Residue Replacements in a Minibinder Against a Glutaredoxin Family Protein

The target is a glutaredoxin family protein from Rothia kristinae, and the sequence shown may be one domain of it.

Target sequence: MSAAVSPSAAAGSAGSAPRLELLTSAGCHLCEQARRDLDAVTGEFGLDWSARDIDGDPQLLRRYGTEIPVLLIDGTPRDFWRIDVPRLRRLLAGLLAGRDPEA

Starting binder sequence: NRRRRRRRRELRKRLRKLAKKHNLLVLFKEGEDKDSVKKFPREDGKLGQMIFEIYPDGRVELILNTFKDKKLAEKVAKAVRKIAKEVAAQ

Backbone model:
Amino acid sequence: MSAAVSPSAAAGSAGSAPRLELLTSAGCHLCEQARRDLDAVTGEFGLDWSARDIDGDPQLLRRYGTEIPVLLIDGTPRDFWRIDVPRLRRLLAGLLAGRDPEA
Amino acid sequence: NRRRRRRRRELRKRLRKLAKKHNLLVLFKEGEDKDSVKKFPREDGKLGQMIFEIYPDGRVELILNTFKDKKLAEKVAKAVRKIAKEVAAQ
Repeated sequence: MSAAVSPSAAAGSAGSAPRLELLTSAGCHLCEQARRDLDAVTGEFGLDWSARDIDGDPQLLRRYGTEIPVLLIDGTPRDFWRIDVPRLRRLLAGLLAGRDPEA
Repeated sequence: NRRRRRRRRELRKRLRKLAKKHNLLVLFKEGEDKDSVKKFPREDGKLGQMIFEIYPDGRVELILNTFKDKKLAEKVAKAVRKIAKEVAAQ
């Protein structure tokens, strides 16, 4: 068992587990609340999430700069500015039950 | 629903005109019972943003205002409230 597991839980969770990523930037006034919301919701589901600062990425800045913070799930933007927590719960429950097209 | 979609279309139309009048951008987010309007910056990016939540009955809540130009912020907020009330009365 332990020989098959990578040291990083996030890196070792490829496959069916959804990958949640919050795009952020310096000076993002809403990012702290989004982080708190994600901590709470992912804790309910036993999931992880990560932040990505886009200030050094011109392509991401052009795509997402006016919508920061942006919540991506498996690379698809699902929410921005203030996270709709009830909707996120429903989305994650559906993904874990295999209702997302990838499942 | 048809009525909700029509109201949102009119609201967006009016808010885009407001943003253009003041050389601002405007972005929209739809919710079940409200819309959010993000960021009214000047085109040079120097002003920050205002975010409103607008309800079907015409109520408006100011969620965030980081505009440094206080006179512009007040003018925009007043216009948003007027537009929201007028659209709700339709």

Every structure and every verdict on binding below was computed by structure prediction; none was measured in a laboratory.

The first round made three replacements in the starting binder, which served as the baseline: Leu27Met + Ser36Thr + Gln49Thr. Together they were predicted to weaken binding, so the starting binder was kept. In the baseline, the binder's Leu27, on its first strand, lay against the target's Trp81, while Ser36 on the second strand and Gln49 on the third had no lasting contact with the target. The variant could not be placed on the target with any certainty, so its new contacts are unknown. Methionine is greasy like leucine but more flexible, which may have made for a looser fit against the tryptophan, though the three changes cannot be told apart.

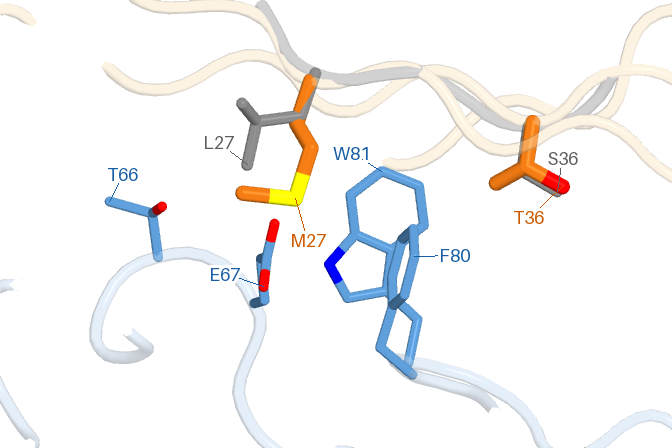
Leu27Met and Ser36Thr, with the old side chains in gray, the new ones in orange and the target's Thr66, Glu67, Phe80 and Trp81 in blue; the variant is laid onto the earlier design's pose. These views use one predicted model apiece and draw its polar contacts as dashes; the text counts only contacts that most of the models share.

The next round tested a single replacement on the binder's second strand, Lys38Arg. It was predicted to be harmful, and the baseline stayed as it was. Lys38 had made only slight contact with the target's Trp81, and the model gave no reliable position for the arginine. Both side chains are long and positively charged, so charge alone does not account for the result; the arginine's larger head group may have been harder to fit beside the tryptophan.

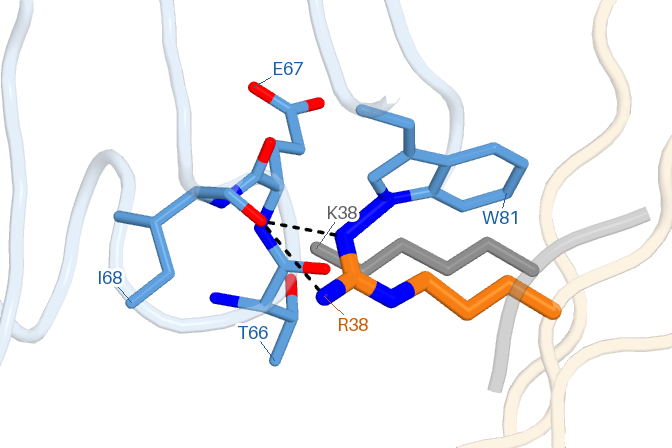
Lys38Arg, near the target's Thr66, Glu67, Ile68 and Trp81.

Attention then moved to a binder loop, with Thr66Asn. This replacement was expected to reduce affinity and was set aside. The binder's Thr66 (not to be confused with the target's own Thr66) had rested against the target's His29, a loop residue. With asparagine there, the predicted complex was too uncertain to show what became of that contact. Threonine carries a methyl group that asparagine lacks, and losing that small greasy surface beside the histidine is one plausible reason.

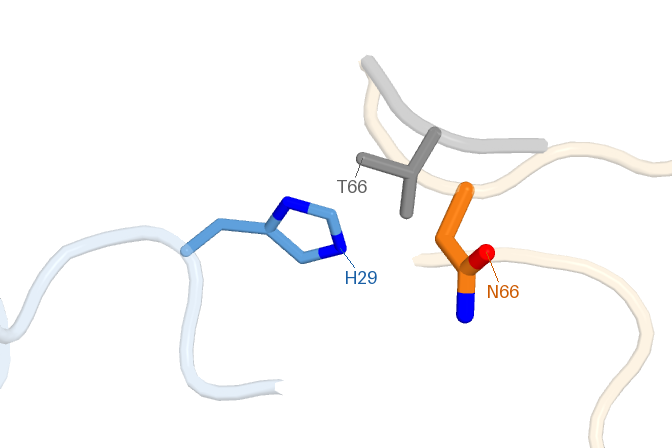
Thr66Asn, laid onto the earlier design's pose, with the target's His29.

Three replacements came together in the following round: Phe28Tyr + Lys29Arg + Ile51Leu. The set was predicted to weaken binding, and the baseline was again retained. Lys29, on the binder's first strand, had been the busiest residue at the interface: it formed a salt bridge with the target's Asp79, its side chain hydrogen-bonded to the backbone of Phe80 and Arg82, and it lay against Phe80 and Trp81. Phe28 only brushed Phe80, and Ile51, on the third strand, only brushed Leu30. No trustworthy arrangement emerged for the variant. Since arginine keeps the positive charge, the loss cannot simply be put down to charge, and any of the three changes may have been responsible.

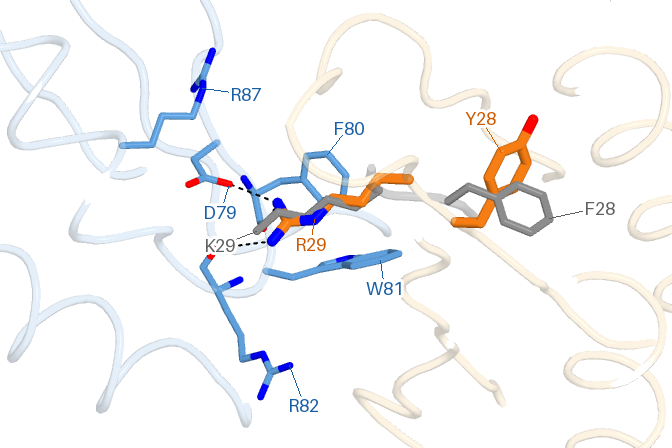
Lys29Arg and Phe28Tyr, near the target's Asp79, Phe80, Trp81, Arg82 and Arg87.

Position 38 was then revisited with a very different residue, in Lys38Gly. This replacement was predicted to strengthen binding, and the glycine-bearing design became the new baseline. Gly38 itself touched Trp81 as lightly as the lysine had. The differences appeared nearby: the binder's Leu27 now also lay against the target's Glu67 and Phe80, and the binder's Phe40 came to rest on the target's Thr66. Removing a long side chain may have given these greasy neighbors room to settle closer.

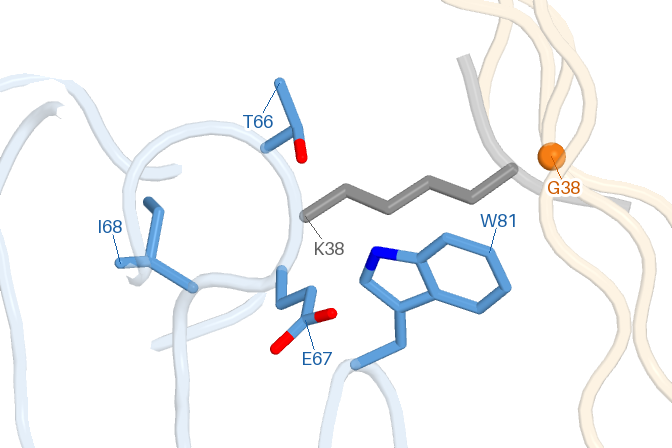
Lys38Gly, near the target's Thr66, Glu67, Ile68 and Trp81.

With Gly38 in place, the next replacement was Lys29Leu. It was predicted to be severely harmful, and the baseline did not change. Here Lys29 stood alone, so the effect belongs to this position. In the baseline it held its salt bridge with Asp79, its hydrogen bonds to the backbone of Phe80 and Arg82, and its packing against Phe80. The leucine variant had no dependable placement. Leucine has neither the charge to pair with the aspartate nor a polar group to hydrogen-bond, which fits so large a loss.

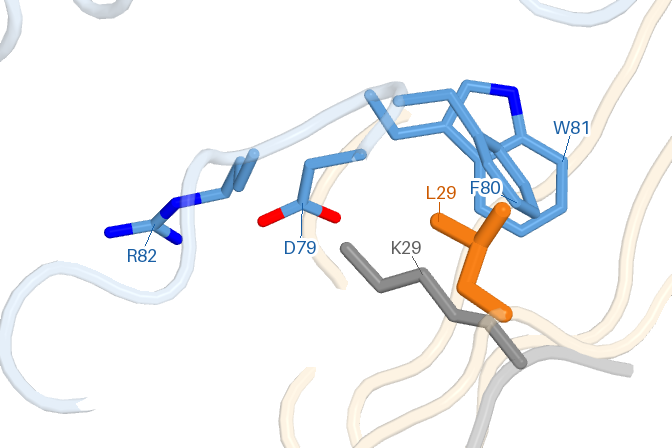
Lys29Leu, laid onto the earlier design's pose, with the target's Asp79, Phe80, Trp81 and Arg82.

A binder loop residue away from the target came next, in Asn23Gly. The replacement was expected to reduce affinity greatly, and it was not carried forward. Asn23 had no lasting contact with the target, and the variant's pose was too uncertain to read. The contacts therefore offer no explanation. Glycine makes a backbone more flexible, so a less settled loop is possible, but that is only a guess.

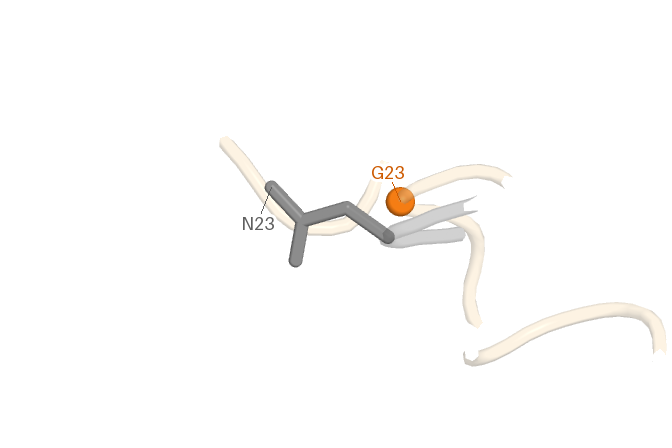
Asn23Gly, laid onto the earlier design's pose; no target residue is close enough to be drawn.

On the binder's fourth strand, Leu64Phe was tried. It was predicted to weaken binding, so leucine stayed in the baseline. Leu64 had lain against the target's His29; the phenylalanine touched both His29 and Leu30. That local gain came with a loss elsewhere, as the binder's Leu27 no longer rested on Phe80. The larger ring may have shifted the binder slightly, at the cost of contacts farther away.

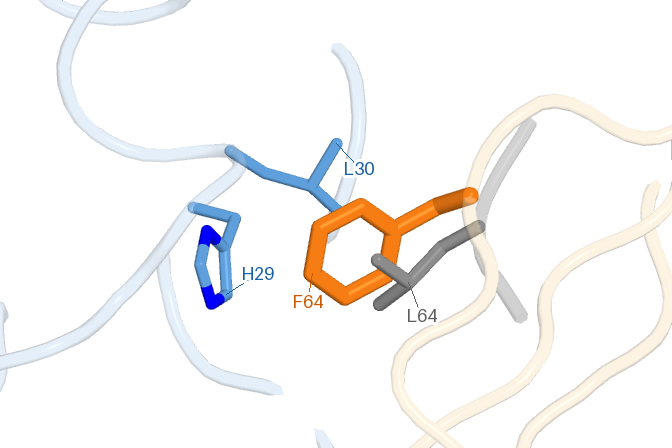
Leu64Phe, near the target's His29 and Leu30.

The next round combined Phe40Pro + Gln49Asn + Val76Ile. The combination was predicted to be harmful, and the baseline was left alone. Proline at position 40, on the second strand, still rested on the target's Thr66. Asn49 lost the slight contacts Gln49 had made with Thr66 and Trp81, and position 76, in the binder's second helix, had no lasting contact before or after. Elsewhere, the backbone of the binder's Glu32 gained a hydrogen bond to the target's Asp84, but that also brought two negative charges close together. Their repulsion may have contributed, though no single replacement can be blamed.

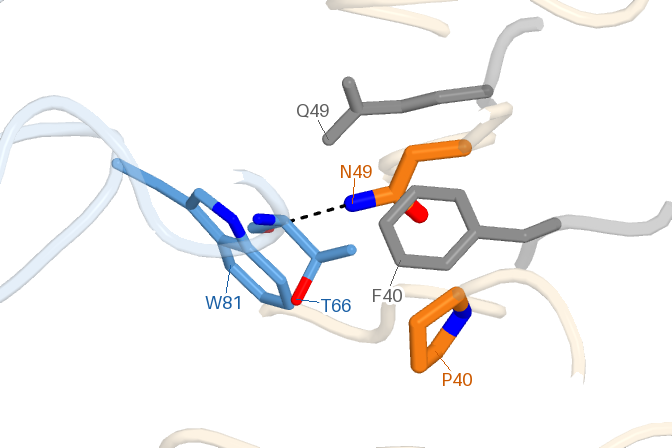
Phe40Pro and Gln49Asn, near the target's Thr66 and Trp81.

A reversal of charge followed on the binder's third strand, with Glu53Arg. Binding was predicted to be weakened drastically, and the glutamate was retained. Glu53 had formed a salt bridge with the target's Arg82. The variant yielded no clear pose, but the likely reason is plain: arginine would set a positive charge where a negative one had been answering the target's own arginine.

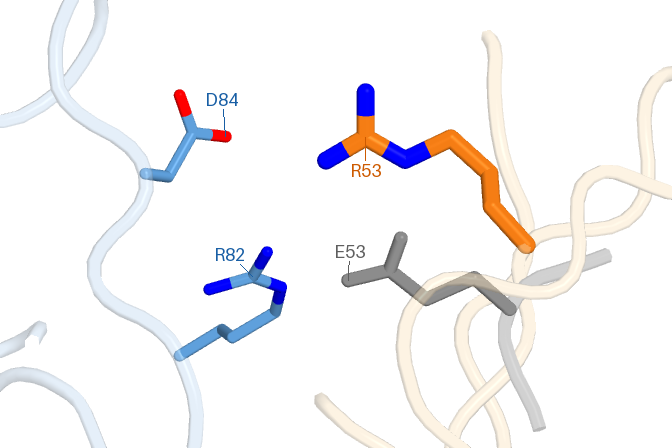
Glu53Arg, near the target's Arg82 and Asp84.

Back on the second strand, Val37Leu added a little greasy bulk. The replacement was predicted to be harmful, and the baseline held. Val37 had only grazed the target's Trp81, whereas Leu37 rested firmly on it. The binder's Lys39 also gained packing against Thr66 and Trp81 and a side-chain hydrogen bond to the backbone of Thr66. In exchange, Ser36 lost its contact with Trp81 and Phe40 lost its contact with Thr66. The larger side chain may have displaced its neighbors, and the new contacts evidently did not make up for it in the prediction.

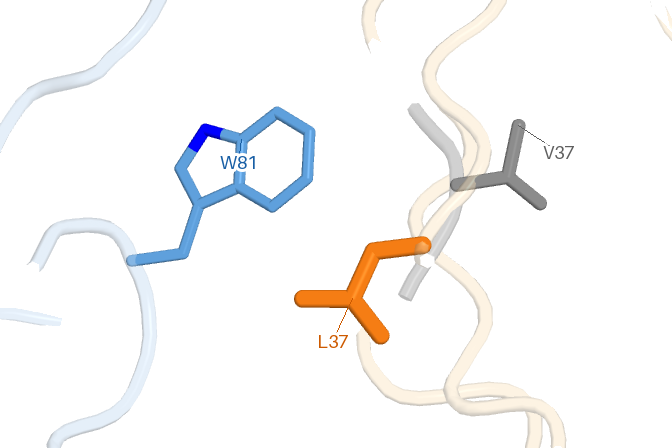
Val37Leu, near the target's Trp81.

Position 27 was then tested alone, with Leu27Phe. This was expected to reduce affinity severely, and it was rejected. In the baseline, Leu27 touched three target residues, Glu67, Phe80 and Trp81. The phenylalanine variant could not be positioned convincingly, so the fate of those contacts is unknown. A rigid aromatic ring is bulkier than leucine and may not have fitted this well-filled spot.

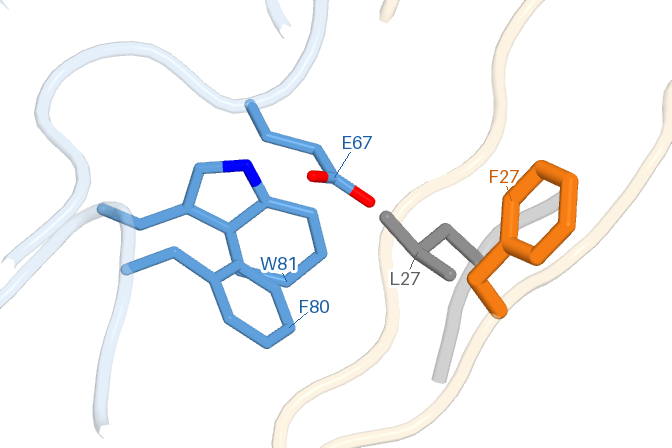
Leu27Phe, near the target's Glu67, Phe80 and Trp81.

The next set was Asn23Gly + Leu27Ala + Lys39Phe. Together, these were predicted to strengthen binding greatly, and all three entered the new baseline alongside Gly38. Ala27 kept its contact with Trp81 but gave up those with Glu67 and Phe80. Positions 23 and 39 had no lasting contact with the target before or after. The listed contacts thus shrank while the prediction improved, so they do not explain the gain. Asn23Gly had been harmful by itself in the previous baseline, which suggests that its effect depends on its companions; the other two had not been tried alone, so none of the three can claim the credit.

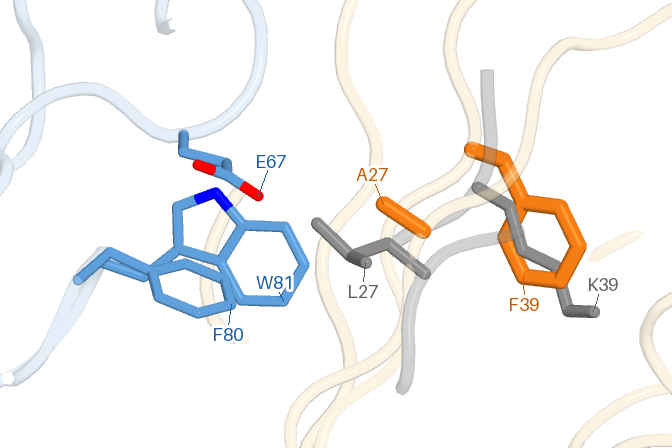
Leu27Ala and Lys39Phe, near the target's Glu67, Phe80 and Trp81.

From this new baseline, the next round made Val37Ile + Glu53Asp + Ile63Lys. The trio was predicted to weaken binding markedly, and nothing was carried forward. Val37 had brushed Trp81, Glu53 had both paired with and packed against Arg82, and Ile63, on the fourth strand, had also lain against Arg82. No firm pose was found for the variant. Lysine at position 63 would have placed a positive charge near the target's arginine, a probable source of repulsion, but the shares of the three changes remain unknown.

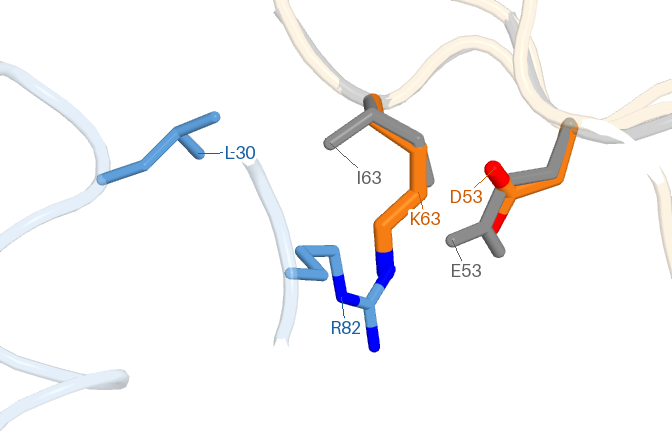
Ile63Lys and Glu53Asp, laid onto the earlier design's pose, with the target's Leu30 and Arg82.

Two charge reversals and a lost aromatic ring made up the next set: Glu32Lys + Phe40Ile + Glu61Lys. It was predicted to be severely harmful, and the baseline survived. Glu32, in a binder loop, had formed a salt bridge with the target's Arg90; Lys32 had no lasting contact. Ile40 kept the contact with Thr66 but lost the one Phe40 had made with Trp81. Lys61 sat near Arg82, positive beside positive, while the binder's Leu25 gained a contact with Thr66. The less favorable charges offer a reasonable explanation, though the set cannot be divided.

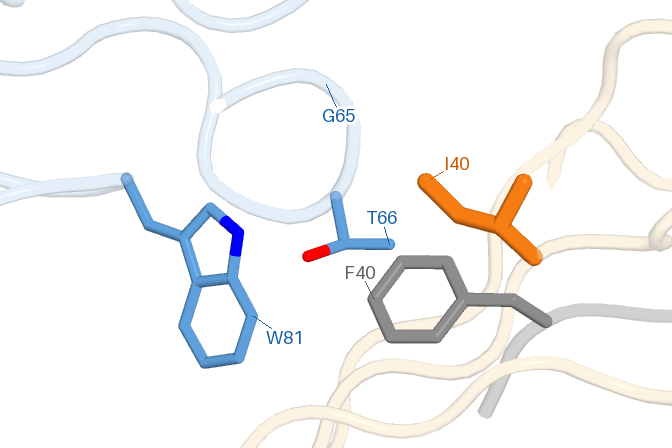
Phe40Ile, near the target's Gly65, Thr66 and Trp81.

Position 38 returned once more, this time with Gly38Arg. The arginine was predicted to weaken binding severely, and glycine was kept. Locally, the arginine made more contacts than the glycine: it rested on Thr66 and Trp81, and its side chain hydrogen-bonded to the backbone of Thr66. Meanwhile, Phe40 lost its contacts with both of those target residues. The long side chain may have taken the place of the aromatic one, a poor trade by this prediction.

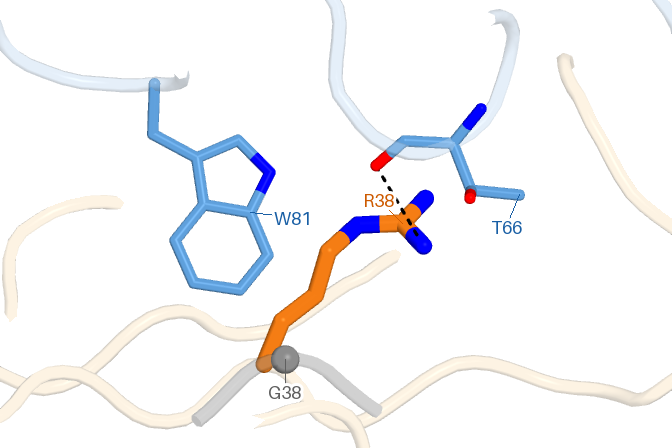
Gly38Arg, near the target's Thr66 and Trp81.

Leu64 was then cut down, in Leu64Ala. This was predicted to be harmless, leaving binding about the same, and the baseline kept its leucine. Alanine touched His29, as leucine had, and also Leu30, while the binder's Glu61 gained a salt bridge with Arg82. The smaller side chain may have given up some greasy surface, with the new contacts roughly balancing the loss.

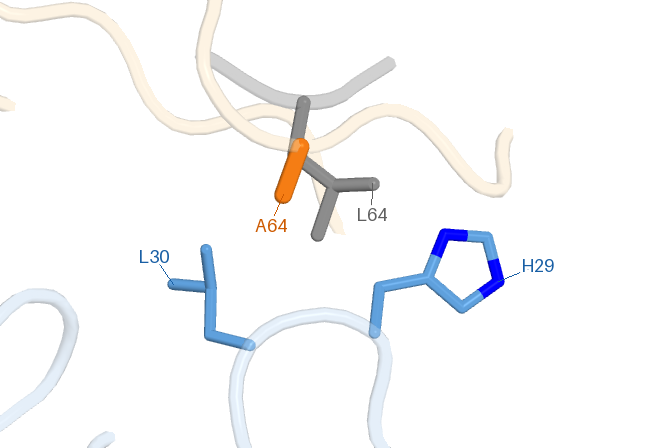
Leu64Ala, near the target's His29 and Leu30.

Lys29Arg was now tested by itself. It was expected to reduce affinity greatly, and the lysine stayed. Yet the arginine reproduced every listed contact: the salt bridge with Asp79, the hydrogen bonds to the backbone of Phe80 and Arg82, and the packing against Phe80 and Trp81. The contacts therefore do not explain the drop. Arginine's head group is bulkier than lysine's and may fit less comfortably, but nothing in the contacts confirms it.

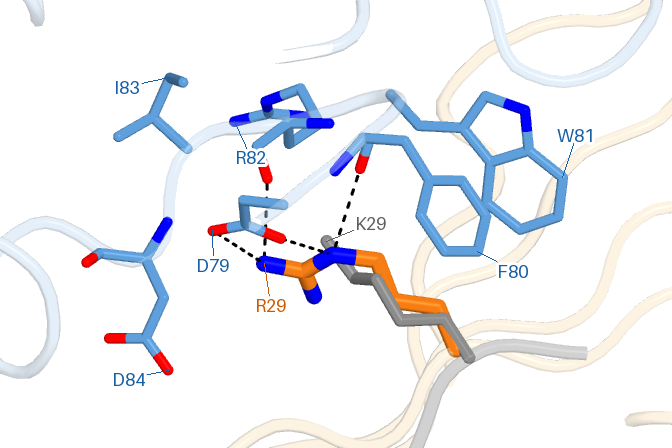
Lys29Arg, near the target's Asp79, Phe80, Trp81, Arg82, Ile83 and Asp84.

Another round joined Glu32Gln + Ser36Ala + Glu53Met. The set was predicted to be strongly harmful, and it was discarded. Gln32 lost the salt bridge with Arg90, and Met53 lost both the salt bridge and the packing with Arg82. Ala36 still rested on Trp81, as Ser36 had. Removing two negative charges that faced two target arginines probably accounts for much of the damage, although the changes were not separated.

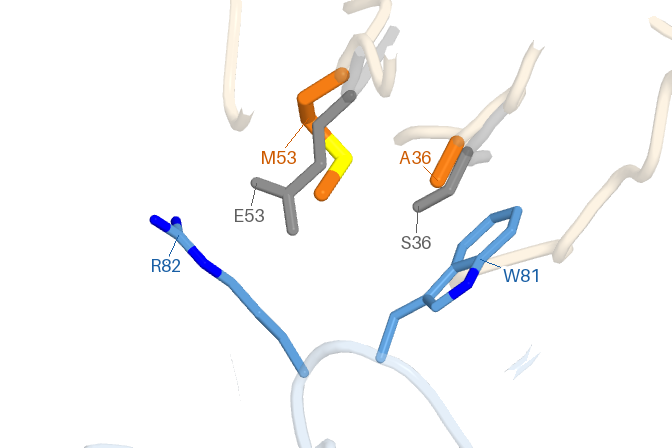
Ser36Ala and Glu53Met, near the target's Trp81 and Arg82.

No further replacements were tried. The best design overall was therefore the baseline set by Asn23Gly + Leu27Ala + Lys39Phe on top of Lys38Gly, and it was predicted to bind far better than the starting binder.

Sequence of the best design: NRRRRRRRRELRKRLRKLAKKHGLLVAFKEGEDKDSVGFFPREDGKLGQMIFEIYPDGRVELILNTFKDKKLAEKVAKAVRKIAKEVAAQ

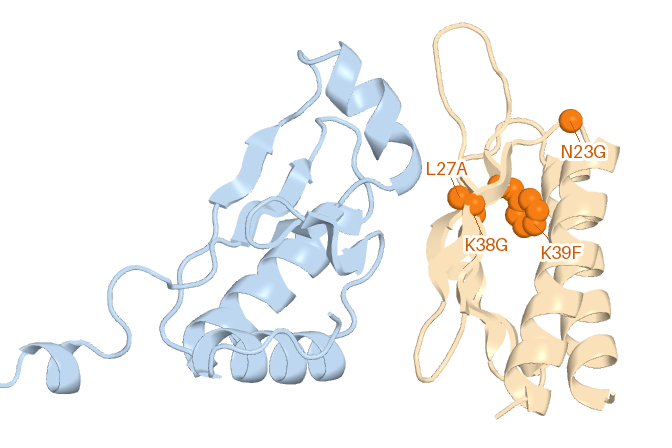
The whole final complex, with the target in pale blue, the binder in pale orange, and the side chains that differ from the start as orange spheres.

Taken together, the predictions favored a binder that answers this target's charges and leaves room around its tryptophan. Position 29 of the binder called for lysine, to meet Asp79 and the backbone of Phe80 and Arg82. Leucine and arginine were each strongly disfavored there when tried alone, so a positive charge was not sufficient. At position 53, glutamate suited Arg82, and reversing its charge was clearly harmful. Aspartate and methionine also appeared in losing sets, but with other changes. Glutamate at position 32, facing Arg90, looked worth keeping for the same reason, though it too was only changed in company.

Around Trp81, small residues did well. Glycine was favored over both lysine and arginine at position 38, even though arginine made more contacts of its own. Alanine at position 27 belonged to the best set, while phenylalanine there did badly in the earlier baseline. Valine at position 37 was preferred to leucine. Phenylalanine at position 40, against Thr66 and Trp81, seemed worth protecting, although its replacements never came alone.

Near His29, position 64 tolerated leucine or alanine but not phenylalanine, and threonine was favored over asparagine at position 66. Isoleucine at position 63 seemed a safer neighbor for Arg82 than lysine, on evidence from a mixed set. The predictions advised against adding positive charge near the target's arginines, and against filling space around Trp81 merely to gain contacts. They also advised testing combinations: glycine at position 23 was harmful alone in one baseline, yet part of the set that gave a large predicted gain.